Q: The target is a Roadblock/LAMTOR2 domain-containing protein from Komagataella.

Target sequence: MLHSRNIAKVLQQGFKPSQLTDESPLAVALITRDGELLSTAMEKSIISNSQVEGDSSFSKSTLSKNDLKIYSLVAIREYHSYQKTQAESGGKVENWHATTIGERRVLLYSIENTDLLLLSVTRLSYPGDIALIRSQILSETLAAGLQGFKLTAH

Starting binder: SNLRYDLLSIQYEIKELISYAKKVGGDDSPEHRELVEAMRRLRAEIDRVIARGEPPTEEEYERLERRLKELQERFREFLRELRRRR

Folding the sequences together gives this model.
């Protein structure tokens, strides 16, 4: 059984600011292979007053849950493409993949012994090596907390 | 509260702290080496408690959390000293 409140506490560890950066990720999420958001930690929007003025994409400067859903689907597609390319060439398949979408970096990590993925979204100004360190550790911690949970198993 | 997940959270924190300590410092200073070794001892104890397969007692958790908080403060002070020297 997935313990959503307890998993959300663990996700919060990867979302809060680190001791080496003043900035947090824009979002950290536990997602299914189909891109469904099972648990998320996101910055609550500090949306400018221009949000009231209209539908322009410039006024949507924050990350919405719908944006995050779209990012998850794109990242999954890119990761599957990477996996196929590596398998066909005999290359090493890493448990993670990075994709740039607009002005944001999207990291996707396969969580060991589960059919779940960790998604991390940062601004491009966020130090990439710190994002990788934090995501790798968070993926390991989630693997321990999930204890082999498989959504597709009965 | 579920102490198993609280313990996993501090496992995340100590692993993150060790990675940062290795990233910012070489092994040139005794203070740095002692700090990293103290962090590794705490991580090893947290890993051992997790490996038991049972949640920690509240006393165990509180003791481990206190040690973590102390190491986080020592690391912040270490960073402040590094910045002063540079």
């Amino acid at each position: 059984m997935l313990h959503s409140r307890n998993i959300a506490k663990v996700l919060q560890q990867g979302f809060k600011p680190s001791q080496l950066t003043d900035e947090s990720p824009l979002a950290v999420a536990l997602i299914t292979r189909d891109g469904e958001l099972l648990s998320t930690a996101m910055e609550k929007s500090i949306i400018s007053n221009s949000q009231v003025e209209g539908d322009s994409s410039f006024s949507k400067s924050t990350l919405s849950k719908n944006d995050l859903k779209i990012y998850s689907l794109v990242a999954i597609r890119e990761y599957h493409s990477y996996q196929k390319t590596q398998a066909e060439s005999g290359g090493k398949v890493e448990n993670w993949h990075a994709t740039t979408i607009g002005e944001r970096r999207v990291l996707l990590y396969s969580i060991e012994n589960t059919d779940l993925l960790l998604l991390s979204v940062t601004r491009l100004s966020y130090p990439g090596d710190i994002a990788l360190i934090r995501s790798q550790i968070l993926s390991e911690t989630l693997a321990a907390g999930l204890q082999g949970f498989k959504l597709t198993a009965h | 509260s579920n102490l198993r997940y609280d313990l996993l959270s501090i496992q995340y924190e100590i692993k993150e702290l060790i990675s940062y300590a290795k990233k910012v410092g070489g092994d040139d200073s005794p203070e740095h080496r002692e700090l990293v070794e103290a962090m590794r001892r705490l991580r090893a104890e947290i890993d051992r408690v997790i490996a038991r397969g049972e949640p920690p007692t509240e006393e165990e958790y509180e003791r481990l959390e206190r040690r973590l908080k102390e190491l986080q403060e020592r690391f912040r002070e270490f960073l402040r000293e590094l910045r002063r020297r540079r």

A: Every structure and binding effect described here is computed, not measured.

Q: Binder E13, in helix 1, touches target Q13 and forms a salt bridge with target K16. What does E13->D do?

A: The variant is predicted to bind worse than the starting design. Aspartate keeps the salt bridge and hydrogen-bonds to target Q13, but binder L79 loses target L20. The shorter side chain may shift the fit.

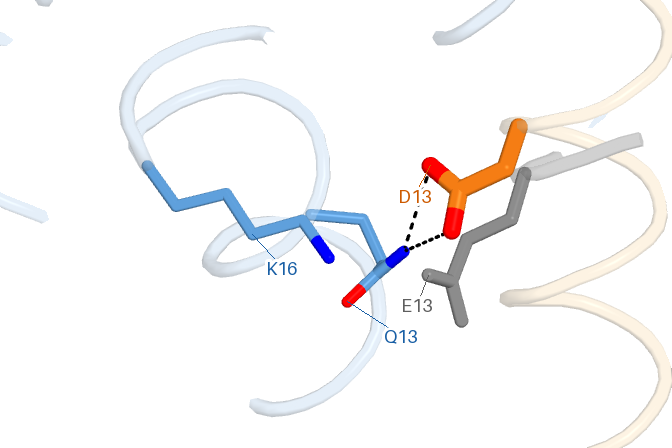
E13->D beside target Q13 and K16, with the old side chain gray, the new one orange and target residues blue. Only one of the repeated predictions is pictured each time, with dashes for its possible hydrogen bonds; only those that persist from model to model count as bonds in the text.

Q: Y5, also in helix 1, rests against target N6 and G145 and hydrogen-bonds to the latter's backbone. What about Y5->P?

A: It is a far poorer predicted binder, with no reliable placement on the target. Proline removes the aromatic ring and probably distorts the helix.

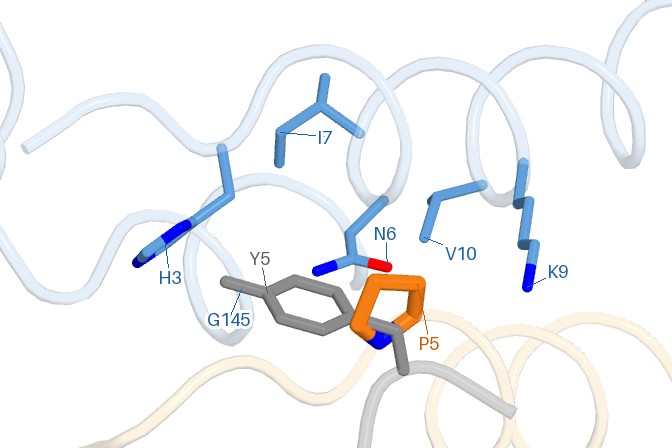
Y5->P overlaid on the earlier pose, with target N6, V10 and G145.

Q: Y12->N/E13->M replaces that same glutamate and a helix 1 tyrosine that contacts target Q13, G14, I137, L138 and T141 and hydrogen-bonds to R134. How does it fare?

A: It underperforms badly in silico, and its binding position is uncertain. Losing a ring and a charge together may be too much, though their effects cannot be separated.

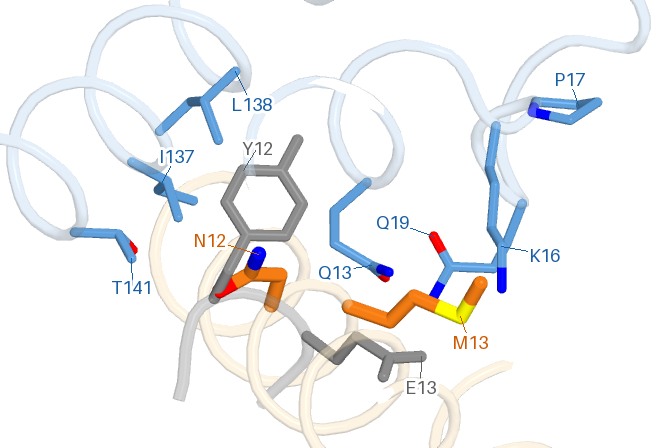
Y12->N/E13->M near target Q13, K16 and I137.

Q: What does Y5->W do in the tyrosine's place by target N6 and G145?

A: It outperforms the starting design in silico and becomes the current lead. The tyrosine's hydrogen bond goes, but tryptophan also reaches target H3, I7 and V10. Its larger ring probably buries more nonpolar surface.

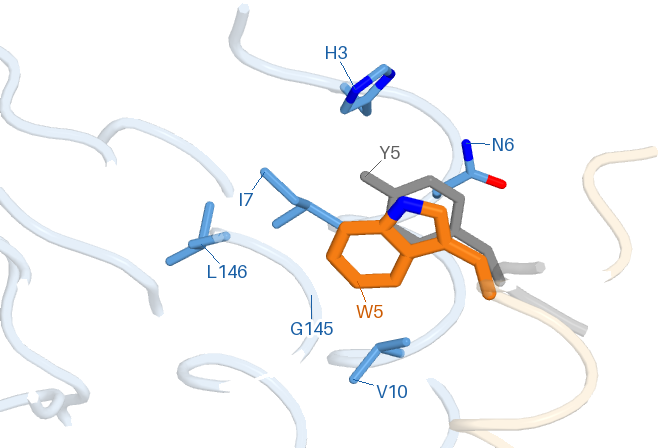
Y5->W among target H3, N6, I7, V10 and G145.

Q: In helix 1, R4 hydrogen-bonds to the target backbone at A144 and G145 and touches Q147, while K23 pairs with target D129 and touches I130. What about R4->F/K23->Y?

A: This variant is predicted to bind worse than the current lead. Phenylalanine meets only target G148, and tyrosine lies against target L20, D129 and I130. The lost hydrogen bonds may matter, but both positions give up polar interactions.

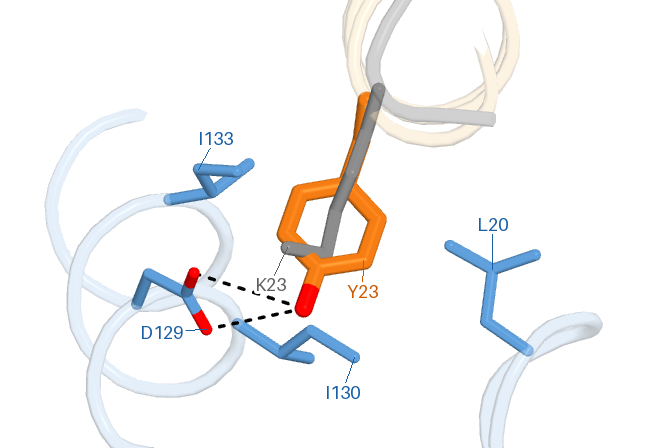
K23->Y beside target L20, D129 and I130.

Q: E16, midway along helix 1, forms a salt bridge with target R134. What follows from E16->M?

A: It is predicted to bind about as well, so the current lead stays. Methionine settles against target I133, R134 and I137, suggesting that the salt bridge is dispensable.

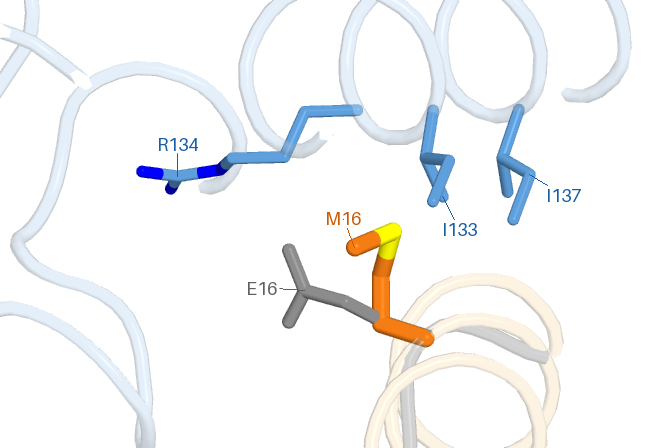
E16->M with target I133, R134 and I137.

Q: The binder's terminal S1 has no stable target contact, and F75 in helix 3 covers target Q19 and L20. How does S1->Q/F75->R fare?

A: It is a poorer predicted binder. Glutamine finds no lasting partner, arginine only grazes target Q19, and binder L79 loses target L20. The likelier cause is a charge replacing nonpolar cover on that loop, though neither mutation appears alone.

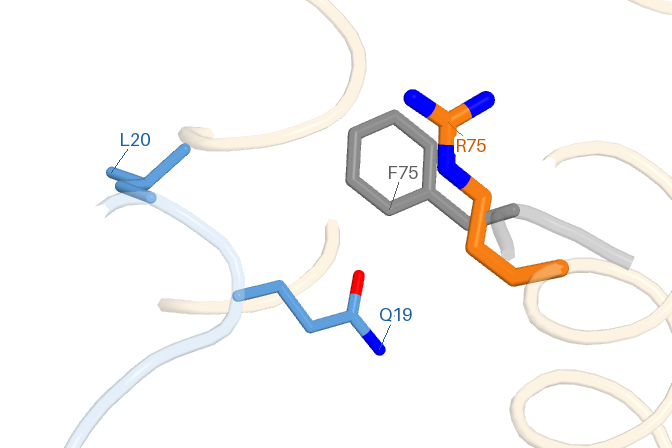
F75->R near target Q19 and L20.

Q: In helix 1, S9 hydrogen-bonds to target Q13, and Y20 leans on target S18 and L20. What about S9->I/Y20->F?

A: The pair is predicted to bind better and becomes the current lead, retaining W5. Isoleucine nestles against target K9, V10 and Q13, while phenylalanine adds target I130 and R134 to the ring's contacts. Both plausibly improve nonpolar packing, and either could account for the gain.

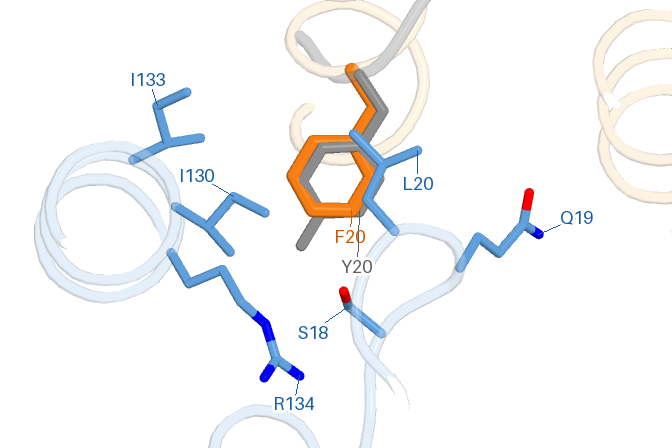
Y20->F among target S18, L20, I130 and R134.

Q: Y12 now touches target Q13, I137 and L138. What happens with Y12->I/F20->H, which also replaces the new phenylalanine?

A: The variant is predicted to bind much worse. Isoleucine keeps the tyrosine's partners and adds target T141, but histidine loses target I130 and R134. A smaller, more polar ring may suit that site poorly, though the mutations are not separated.

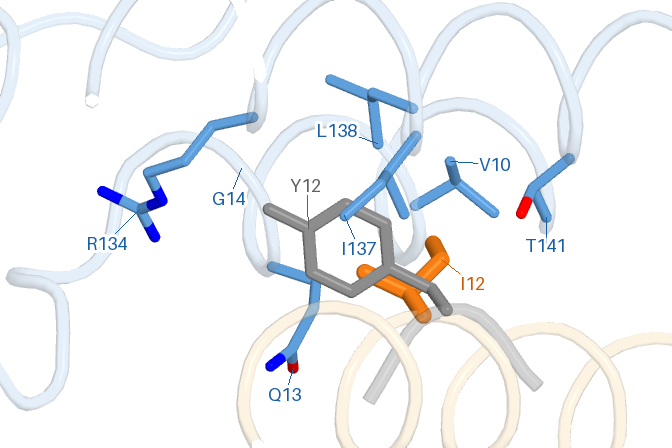
Y12->I with target Q13, I137, L138 and T141.

Q: L8 in helix 1 sits against target A144, and Q72 in helix 3 just brushes target Q19. How does L8->K/Q72->Y do?

A: It underperforms the current lead by a wide margin in silico. Tyrosine makes fuller contact with target Q19, but lysine only skims target T141 and A144, and binder I9 loses target V10. A charge at this nonpolar contact is a plausible cause.

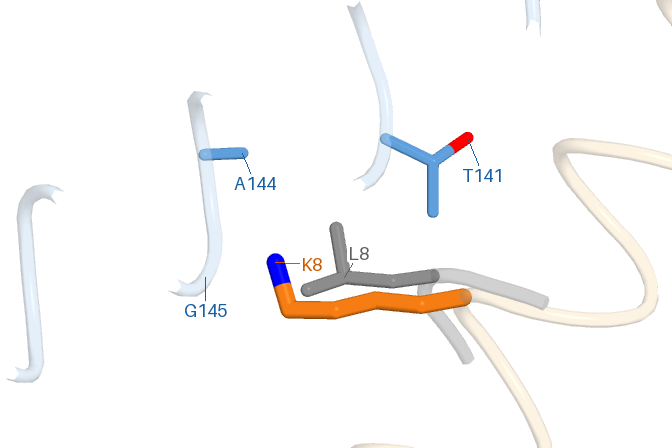
L8->K near target T141, A144 and G145.

Q: I9 contacts target K9, V10 and Q13, and K23 still pairs with target D129. What about I9->V/K23->Y?

A: It performs about the same in silico, and the current lead stands. Valine keeps the same partners, and tyrosine meets target L20, D129 and I133. The salt bridge seems optional, which casts suspicion on R4->F in the earlier pairing.

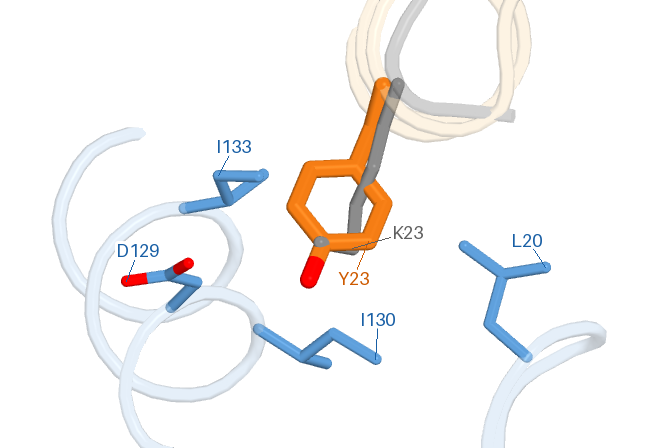
K23->Y with target L20, D129 and I133.

Q: L8->N/Y12->H changes the leucine on target A144 and the tyrosine by target Q13, I137 and L138. What is the result?

A: It is a much poorer predicted binder. Histidine retains those contacts and hydrogen-bonds to target T141, whereas asparagine leaves A144 and hardly reaches T141. Losing the leucine is the likelier cause, although it is not isolated.

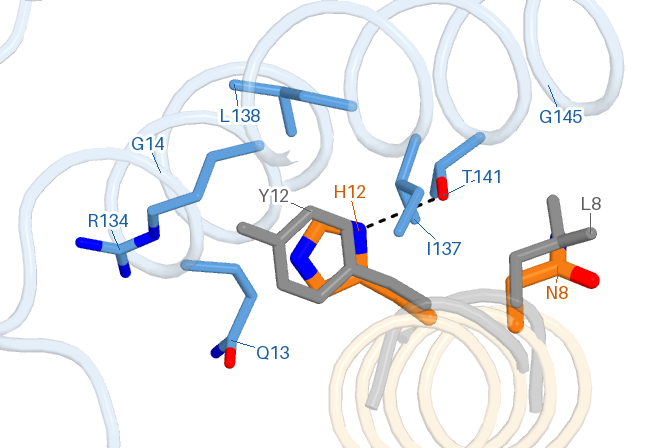
L8->N/Y12->H near target I137, T141 and G145.

Q: Y12->E/V24->A replaces the same tyrosine and a helix 1 valine that touches target L20. How does it compare?

A: It is predicted to bind worse. Glutamate contacts target Q13, I137 and T141 but not L138, and alanine scarcely reaches target L20. Either a charge beside nonpolar residues or thinner cover on L20 could explain it.

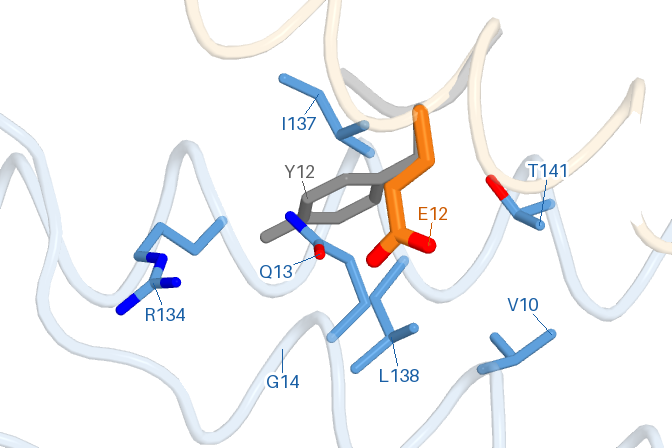
Y12->E among target Q13, I137, L138 and T141.

Q: K15 in helix 1 touches target I137 and forms a salt bridge with E140, as K23 does with target D129. What about K15->I/K23->H?

A: Predicted binding is essentially unchanged, so the current lead is kept. Isoleucine still touches target I137, while histidine hydrogen-bonds to target D129 and contacts I133. Neither salt bridge appears essential.

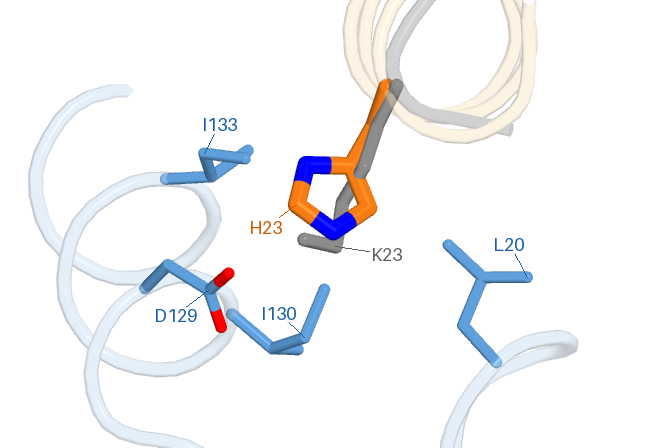
K23->H beside target D129 and I133.

Q: What does L8->M/K15->P do to the positions facing target A144, I137 and E140?

A: The variant underperforms severely in silico, with no dependable binding arrangement. Proline probably disrupts the main binding helix, so this says little about methionine.

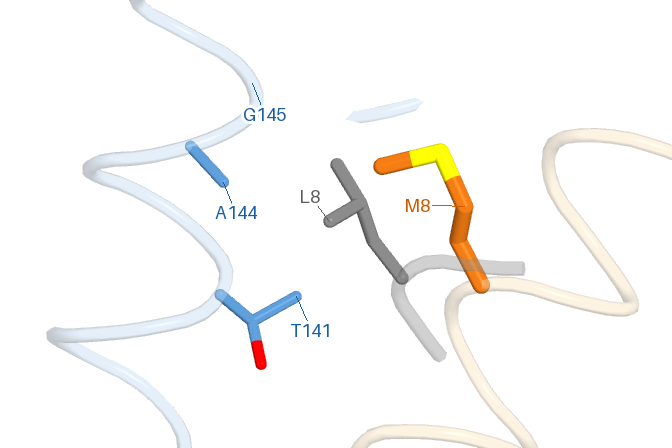
L8->M with target T141, A144 and G145.

Q: What about Y12->N alone, replacing the ring against target Q13, I137 and L138?

A: It is predicted to bind about as well as the current lead, which stays. Asparagine loses target L138 but keeps Q13 and I137 and hydrogen-bonds to T141. The ring seems unnecessary here, so the earlier Y12->N/E13->M result may reflect the methionine, the combination or the different background.

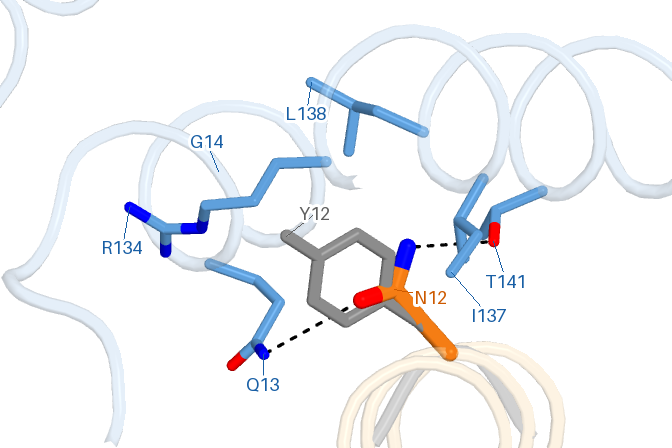
Y12->N with target Q13, I137 and T141.

Q: E16->K reverses the charge that pairs with target R134. How does it fare?

A: It is neither a better nor a poorer predicted binder, and is not adopted. Lysine hydrogen-bonds to target S18 but sits near the like charge of R134. As with methionine, the salt bridge seems to contribute little.

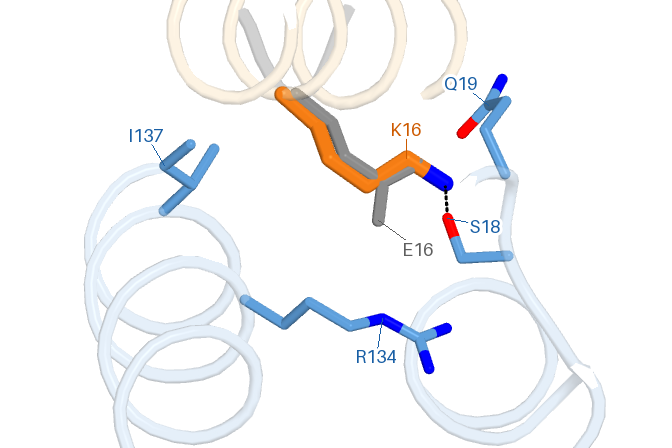
E16->K near target S18 and R134.

Q: Which design comes out best overall?

A: The one carrying Y5->W/S9->I/Y20->F. It is predicted to bind far better than the starting design, with a confidently modelled interface.

Final binder: SNLRWDLLIIQYEIKELISFAKKVGGDDSPEHRELVEAMRRLRAEIDRVIARGEPPTEEEYERLERRLKELQERFREFLRELRRRR

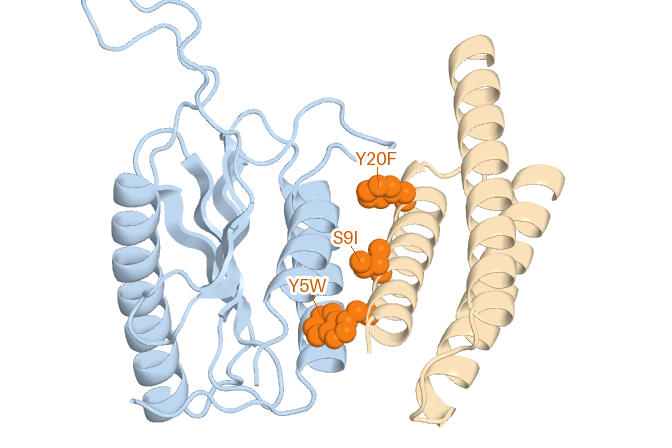
The final complex, with the target pale blue, the binder pale orange and side chains that differ from the start as orange spheres.

Q: What does this target want from a binder?

A: The predictions favor an unbroken helix 1 presenting nonpolar side chains. The clearest preference is a large aromatic at binder position 5, where tryptophan spans target N6, I7, V10 and G145. Paired mutations suggest leucine at 8 against target A144, isoleucine or valine at 9 against target V10, and phenylalanine at 20 between target L20 and I130. They also support keeping binder V24 and F75 over target L20, and binder R4 by the target backbone at A144.

Binder position 13 favors glutamate over aspartate. Position 12 accepts tyrosine or asparagine, and the salt bridges from 15, 16 and 23 look replaceable. The predictions argue against proline in helix 1 and, less certainly, against polar or charged side chains at 8, 20 and 75.